# Designing an antibody Fv against a Mycolicibacterium DUF1330 protein

This site on a DUF1330 domain-containing protein from Mycolicibacterium poses a problem of mixed chemistry. A helix presents hydrophobic groups among charged ones, then turns into a strand bearing more charge. A binder has to cover the nonpolar surface without leaving buried polar groups unpaired. All structures and outcomes here were computed, with nothing measured.

Target: MNGERPDLEALSRLPADRPVVMVNLMKFTAQGRDGYQRYVDEATPHLKRIGARVRYAGDRRESVLGSDVWWDAIMVVEYPSPQAFIDMVTDPGYRDAHRLRNDALERHELIATTAWS

Starting Fv: VH: EVQLQESGPSLVKPSQTLSLTCSVTGDSINNGFWSWIRKFPGNKLEYMGYIGLFNSTYYHPSLKSRISITRDTSKNQHYLQLSSVTTEDTATYYCANEFLEYWGEGTLVTVSA VL: DIVLTQSPATLSVTPGDSVSLSCRASQSVENPLHWYQQKSHESPRLLIKYASKSESGIPSRFSGSGSGTDFTLSINSVETEDFGMYFCQQSSPHSDTFGGGTKLEIK

Predicted structure:
């Protein structure tokens, strides 16, 4: 289980000059959606600063094929490089956003991906 | 191609509320954030604020008591309201996309008795 | 609030000249410093993002450099379509400001 810190070594092994798309899988605590809204308020300025783009955000509705899943929501964010993500999460100014996110989530996974070519 | 177009009245009286609409085509305003900027006489630009995901907003501190930015995702529009205007609010108002890559044509709003 | 001071306020040149426009910040701005061009009767156009990265479709004669508090937009061999206003902008978290602009005009 990744604690509250991303594995920066894993990210440093990705191509430095290409975008990375982060898939966020999230299960909220009972009151977590209000807390997550506050996280978005705090995080948006940082996403703007580093050039990150939210590509999609949505709630889990129906399992159409396959087994049960654990997550309530998915958010897909494109970062211009792995370093851009690292710069954001290691910035002391991001600490409040990080705390708000952790407090809102019962369980989360963050997966780095690259687009099919 | 993303296109943005401002609309609203060109003349507003002091103490009234200035209300503008930004209509967006070629992209959905559901994601990202969408900005308002104004240019005063004398070519001074001011970043006014944005609205983004989950209606998250940012407002320039000098405007915070008077500004509201909202959106209607079903119409693909976002809106600027600026209350208690004075002649100092006379400017060309622009809307722009997430990273100010695409700007509207701008609309001149004159505040005059 | 981070104040951006652009100099000179006006720069008069002949087409073919090479020029540099200055943007100085009141405190350090790490990376989110951007440059825009605005010609008469047009909307602003993004030229350079993150101090030195050219926006897609921008002629190679435009380049940006600098870090911290001092930033420069360079135009190598000015063309007649380059005359107009140039603005710098910074987008540090919770602070978005523009410089006062430099007018590039024909001598």
């Amino acid at each position: 289980m990744n604690g509250e810190r991303p594995d920066l070594e894993a990210l440093s092994r990705l191509p430095a000059d290409r975008p990375v798309v982060m898939v966020n899988l999230m299960k909220f605590t009972a009151q977590g959606r209000d807390g997550y809204q506050r996280y978005v308020d705090e995080a948006t300025p940082h996403l703007k600063r580093i050039g990150a783009r939210v590509r999609y955000a949505g709630d889990r509705r129906e399992s159409v094929l396959g087994s049960d899943v654990w997550w309530d929501a998915i958010m897909v964010v494109e970062y211009p490089s792995p370093q851009a993500f690292i710069d954001m999460v290691t910035d002391p100014g991001y600490r409040d956003a990080h705390r708000l996110r952790n407090d809102a989530l019962e369980r989360h996974e963050l997966i780095a991906t690259t687009a099919w070519s | 191609e993303v296109q943005l177009q401002e609309s609203g009245p060109s003349l507003v009286k002091p103490s009234q509320t200035l209300s503008l609409t930004c209509s967006v085509t070629g992209d959905s305003i559901n994601n990202g954030f969408w900005s308002w900027i104004r240019k005063f006489p004398g070519n001074k630009l001011e970043y006014m604020g944005y609205i983004g995901l989950f209606n998250s907003t940012y407002y320039h501190p000098s405007l915070k008591s008077r500004i509201s930015i909202t959106r209607d995702t079903s119409k693909n529009q976002h809106y600027l309201q600026l209350s208690s205007v004075t002649t100092e609010d006379t400017a060309t108002y622009y809307c722009a996309n997430e990273f100010l890559e695409y700007w509207g044509e701008g609309t001149l709003v004159t505040v005059s008795a | 609030d981070i104040v951006l001071t652009q100099s000179p306020a006006t720069l008069s040149v002949t087409p073919g000249d090479s020029v540099s426009l200055s943007c100085r910040a009141s405190q350090s701005v790490e990376n989110p410093l951007h440059w825009y061009q605005q010609k008469s009767h047009e909307s602003p156009r993004l030229l350079i993002k993150y101090a030195s990265k050219s926006e897609s479709g921008i002629p190679s004669r435009f380049s940006g450099s600098g870090s911290g508090t001092d930033f420069t937009l360079s135009i190598n061999s000015v063309e007649t379509e380059d005359f107009g206003m140039y603005f710098c902008q910074q987008s540090s978290p919770h602070s978005d400001t523009f410089g006062g602009g430099t007018k590039l005009e024909i001598k």

H: and L: mark the binder's heavy and light chains, and unprefixed residues belong to the target. Numbering is sequential along each chain rather than following an antibody scheme.

## The helix and the turn beyond it

H:Y50F removed the hydroxyl from a CDR-H2 tyrosine that lay against T44 and K48. Scored against the target, it showed a large predicted loss in affinity relative to the starting design. No reliable pose emerged. The hydroxyl may have mattered, although it had no evident hydrogen bond to the target.

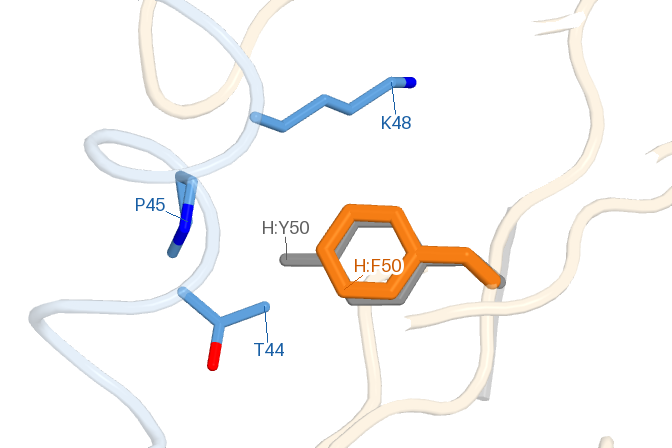
H:Y50F near T44, P45 and K48, with the old side chain in gray, the new one in orange and target residues in blue. The close-ups each come from a single predicted structure, whose polar contacts are dashed; the text counts only contacts that most of the models share.

H:S56N enlarged a CDR-H2 serine that touched D41 and hydrogen-bonded to it. The mutant was dropped, being predicted to bind far worse. Its placement was also uncertain. Perhaps the longer amide could not fit where a short hydroxyl had met the carboxylate.

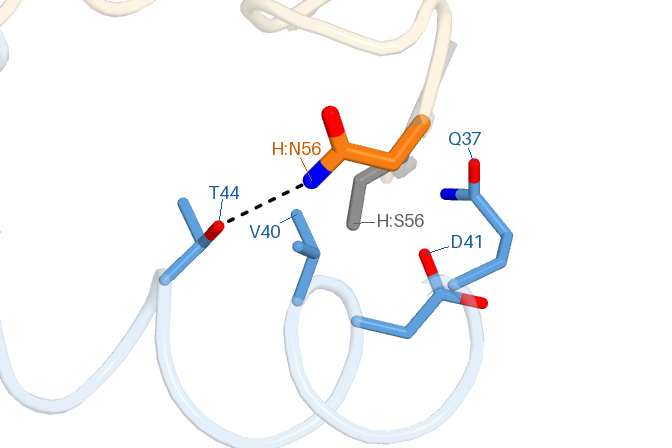
H:S56N near Q37, V40, D41 and T44.

H:F99H replaced a CDR-H3 phenylalanine resting on K48, G51 and R53. Following this mutation, the target was expected to be bound better, and the mutant became the best design so far. Histidine kept those contacts and added a hydrogen bond to the A52 backbone, while H:Y47 met K48 and H:E98 settled against R53. A polar ring probably suited the turn's exposed backbone.

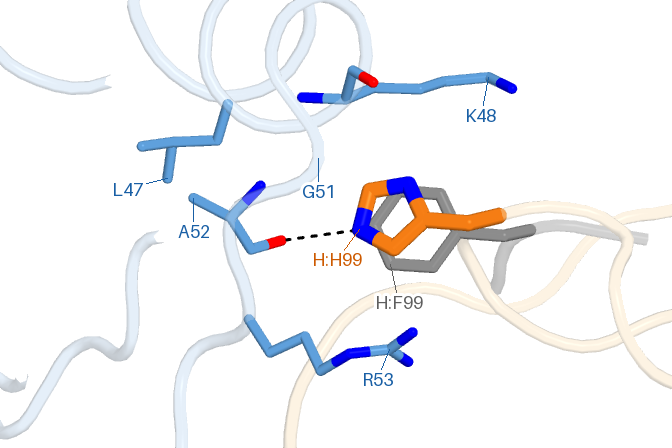
H:F99H near L47, K48, G51, A52 and R53.

H:Y50H put a smaller ring in place of the tyrosine on T44 and K48. The comparison predicted a loss in affinity, so tyrosine stayed. Histidine only grazed both residues. H:Y47 traded packing on K48 for a hydrogen bond, while the H:E98 salt bridge to R53 and the H:H94-like light-chain contact on P45, made by L:H94, were lost. Together with the phenylalanine result, this suggested a need for both tyrosine's reach and its polar tip.

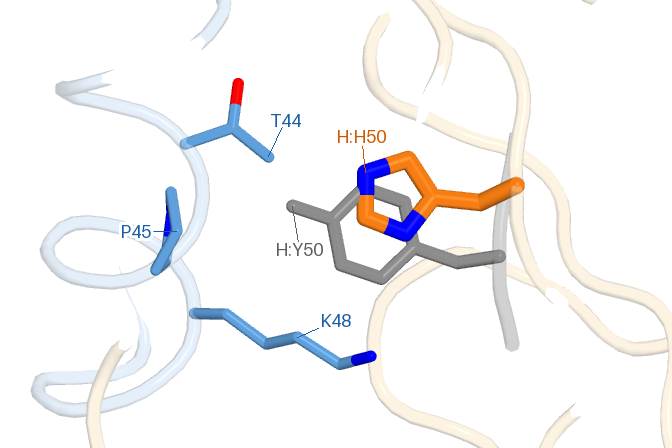
H:Y50H near T44, P45 and K48.

H:Y50E+L:Y50R exchanged two tyrosines for charged residues. The heavy-chain one covered T44 and K48, while the CDR-L2 one lay on I50 and hydrogen-bonded to the backbone of I50 and G51. The mutant was dropped for much worse predicted binding. It yielded no dependable pose. Losing both aromatic surfaces was a plausible cause, but the two effects could not be separated.

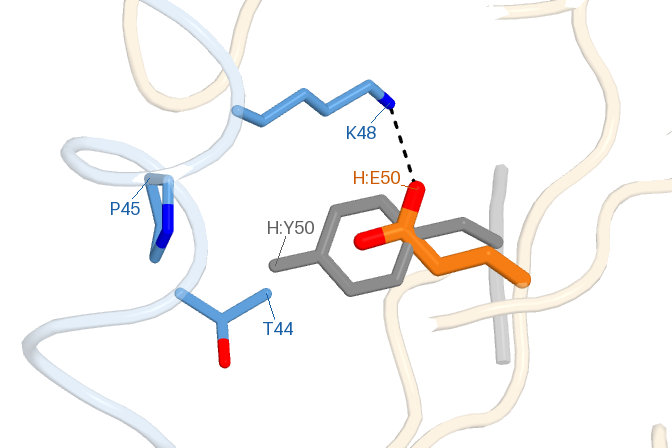
H:Y50E near T44, P45 and K48.

## The helix face and the adjoining strand

H:F33W enlarged the CDR-H1 ring that sat on T44 and K48. With it, the target was expected to be bound better than by the best design so far, and it was carried forward. Tryptophan also reached L47, while H:L53 touched V54 and H:E98 hydrogen-bonded to the V54 backbone. The broader ring likely covered more of the helix's nonpolar surface.

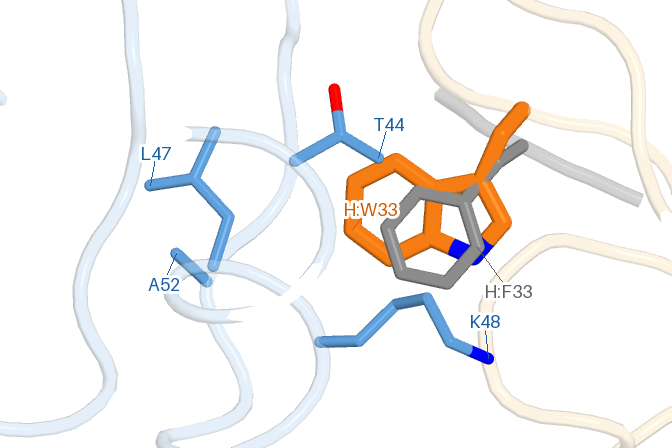
H:F33W near T44, L47, K48 and A52.

H:W33Q substituted a flexible amide for the indole spanning T44, L47 and K48. This mutant showed a large loss in computed affinity and was set aside. Glutamine missed L47 and hardly met the others. H:N31 left R55, and H:L53 and H:E98 lost their V54 contacts, although L:E30 gained a salt bridge to R49. A slim polar side chain apparently could not replace the ring.

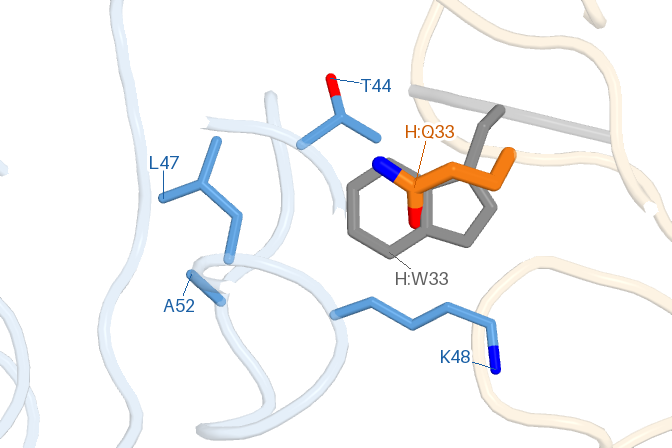
H:W33Q near T44, L47, K48 and A52.

H:E98D+L:S92Y shortened a CDR-H3 glutamate that engaged R53 and the V54 backbone, and enlarged a CDR-L3 serine with no consistent target contact. The pair was a keeper, predicted to bind better. Aspartate retained the packing and salt bridge with R53 but lost the backbone bond. L:Y92 lay against R49, and L:Y50 gained contact with G51. Tyrosine packing on arginine could have helped, but neither mutation was tested alone.

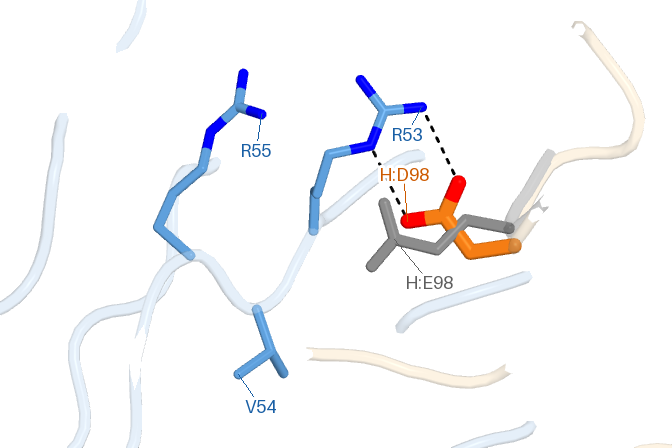
H:E98D near R53, V54 and R55.

H:W33L placed an aliphatic residue where tryptophan touched T44, L47 and K48. The target was then expected to be bound far worse than by the best design so far, so tryptophan remained. Leucine met T44 and K48 but not L47, and H:L53 lost V54. Hydrophobicity alone seemed insufficient without a broad ring.

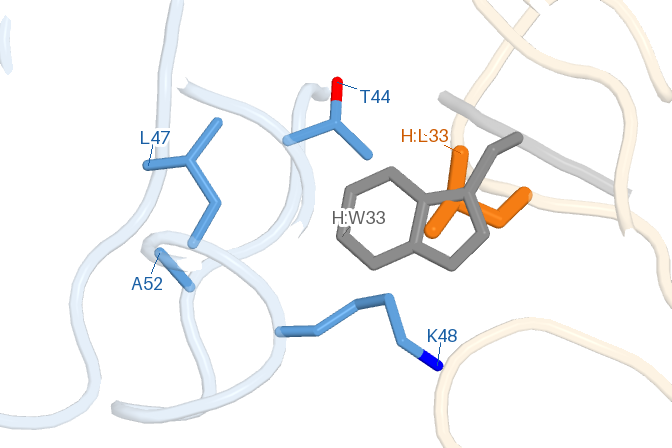
H:W33L near T44, L47, K48 and A52.

H:N31V replaced a CDR-H1 asparagine that touched R55 and hydrogen-bonded to its backbone. Scoring indicated a predicted gain in affinity, and valine was carried forward. It nestled against V54, Y56 and A57, while H:L53 lost contact with V54. Nonpolar packing along the strand probably outweighed the missing hydrogen bond.

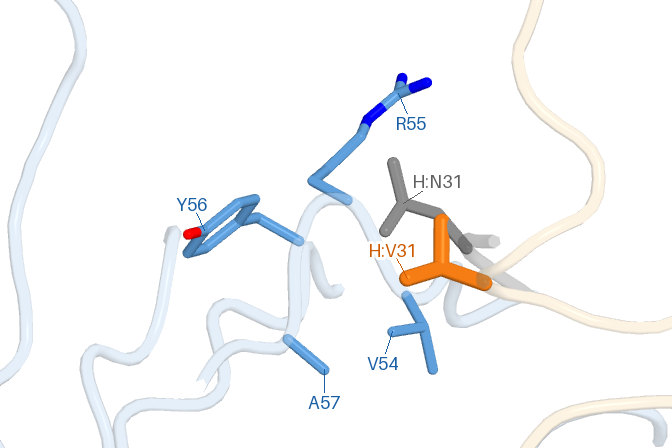
H:N31V near V54, R55, Y56 and A57.

## Along the length of the helix

H:G52N added a side chain to a CDR-H2 glycine that had no lasting contact with the target. It brought neither gain nor loss in predicted binding, and glycine stayed. Asparagine hydrogen-bonded to D41, and H:S56 to Q37. However, H:L53 left A57, and H:F54 lost both Y36 and its backbone bond to Q37. The changes may have cancelled out.

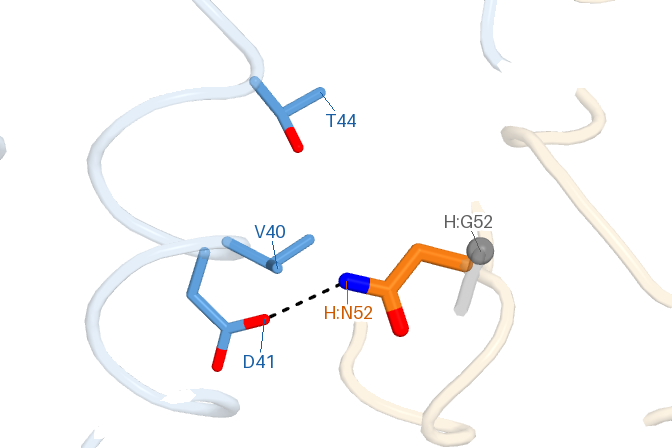
H:G52N near V40, D41 and T44.

L:S91Y enlarged a CDR-L3 serine that only brushed K48 and R49. Following this mutation, the target was expected to be bound worse than by the best design so far, and serine was retained. Tyrosine packed against both residues and hydrogen-bonded to the K48 backbone. H:Y47 gained a hydrogen bond to K48, and L:Y50 one to the R49 backbone, but the L:E30 salt bridge to R49 disappeared. That loss may have contributed, though the contacts gave no clear explanation.

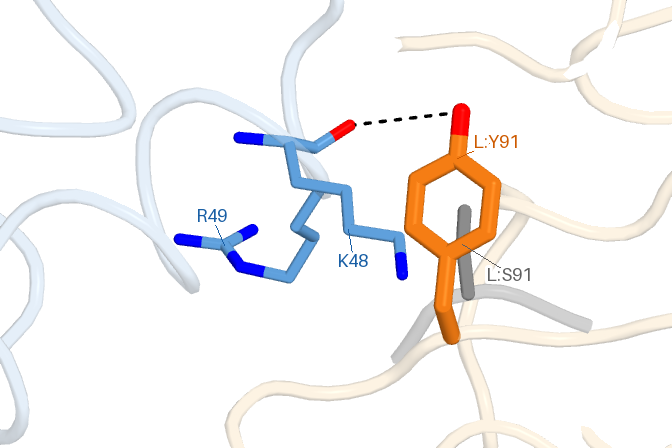
L:S91Y near K48 and R49.

H:F54V shrank a CDR-H2 residue that covered Y36, Q37 and V40 and hydrogen-bonded to Q37 through its own backbone. Computed affinity was about unchanged, and the mutation was not adopted. Valine lost Y36 but kept the rest, suggesting that the ring's extra reach contributed little.

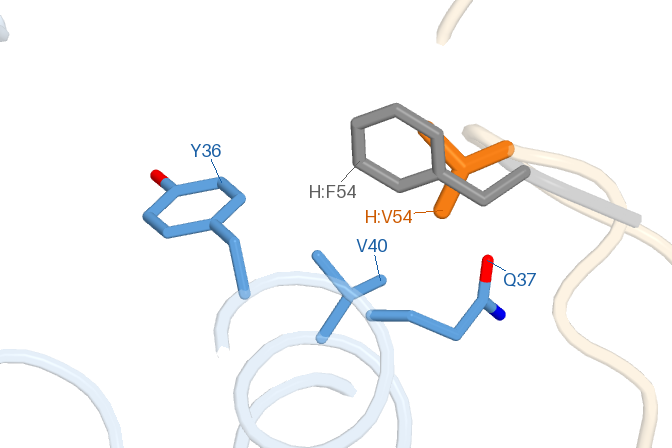
H:F54V near Y36, Q37 and V40.

H:F54Y added a hydroxyl to the same ring over Y36, Q37 and V40. The mutant was predicted to bind about equally well, so phenylalanine stayed. The packing and backbone bond persisted, and the hydroxyl found no new partner. This position appeared tolerant, perhaps because its hydrogen bond did not involve the side chain.

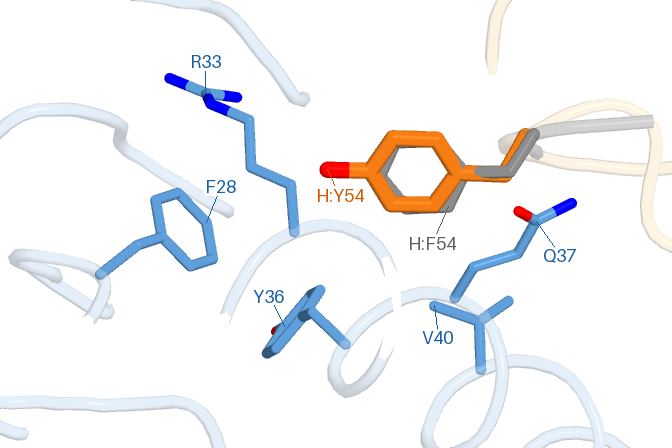
H:F54Y near F28, R33, Y36, Q37 and V40.

H:W33L again replaced the tryptophan on T44, L47 and K48, now with H:V31 present. The target was expected to be bound far worse than by the best design so far, and the mutation was discarded. Leucine again missed L47, while H:V31 lost A57 and H:D98 lost its packing and salt bridge with R53. The large ring may also have helped position its neighbours.

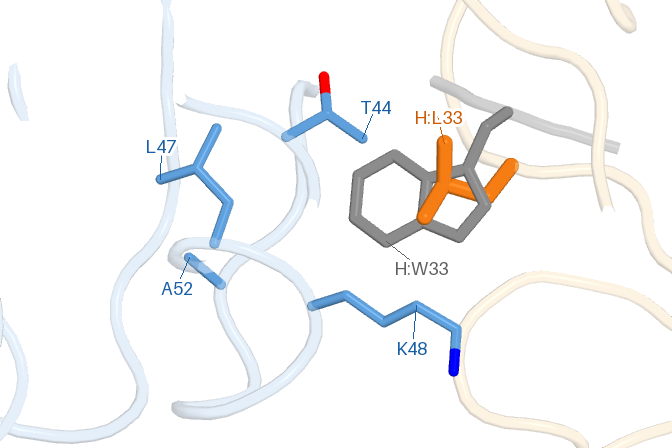
H:W33L near T44, L47, K48 and A52.

## What the target wants from a binder

The best design overall carried H:N31V+H:F33W+H:E98D+H:F99H+L:S92Y. It had a confidently modelled interface and was predicted to bind far better than the starting Fv.

Final Fv: VH: EVQLQESGPSLVKPSQTLSLTCSVTGDSINVGWWSWIRKFPGNKLEYMGYIGLFNSTYYHPSLKSRISITRDTSKNQHYLQLSSVTTEDTATYYCANDHLEYWGEGTLVTVSA VL: DIVLTQSPATLSVTPGDSVSLSCRASQSVENPLHWYQQKSHESPRLLIKYASKSESGIPSRFSGSGSGTDFTLSINSVETEDFGMYFCQQSYPHSDTFGGGTKLEIK

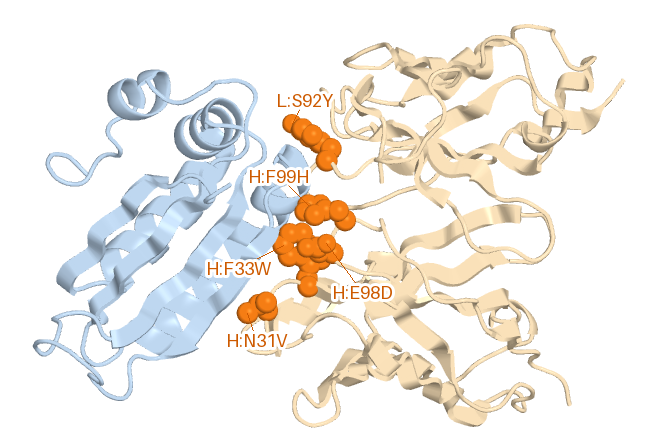
The whole final complex, with the target in pale blue, the binder in pale orange and side chains that differ from the start as orange spheres.

The predictions favored broad aromatic cover at the centre of the helix, with H:W33 over T44, L47 and K48 and H:Y50 over T44 and K48. They also favored a small hydroxyl at H:56 for D41, a polar ring at H:99 for the A52 backbone, and a compact hydrophobic residue at H:31 for V54, Y56 and A57. H:54 accepted valine, phenylalanine or tyrosine.

In the final model, acidic residues answered the target's positive charges: H:D98 and H:E101 paired with R53, L:D96 with K48, and L:E30 with R49. L:Y50 covered the turn and L:Y92 lay on R49, although the individual contributions of these residues were not isolated.

The predictions argued against leucine or glutamine at H:33, any tested replacement of H:Y50, asparagine at H:56, and tyrosine at L:91. Extra hydrogen bonds brought no predicted benefit in the H:G52N and L:S91Y mutants, where they came at the cost of existing contacts.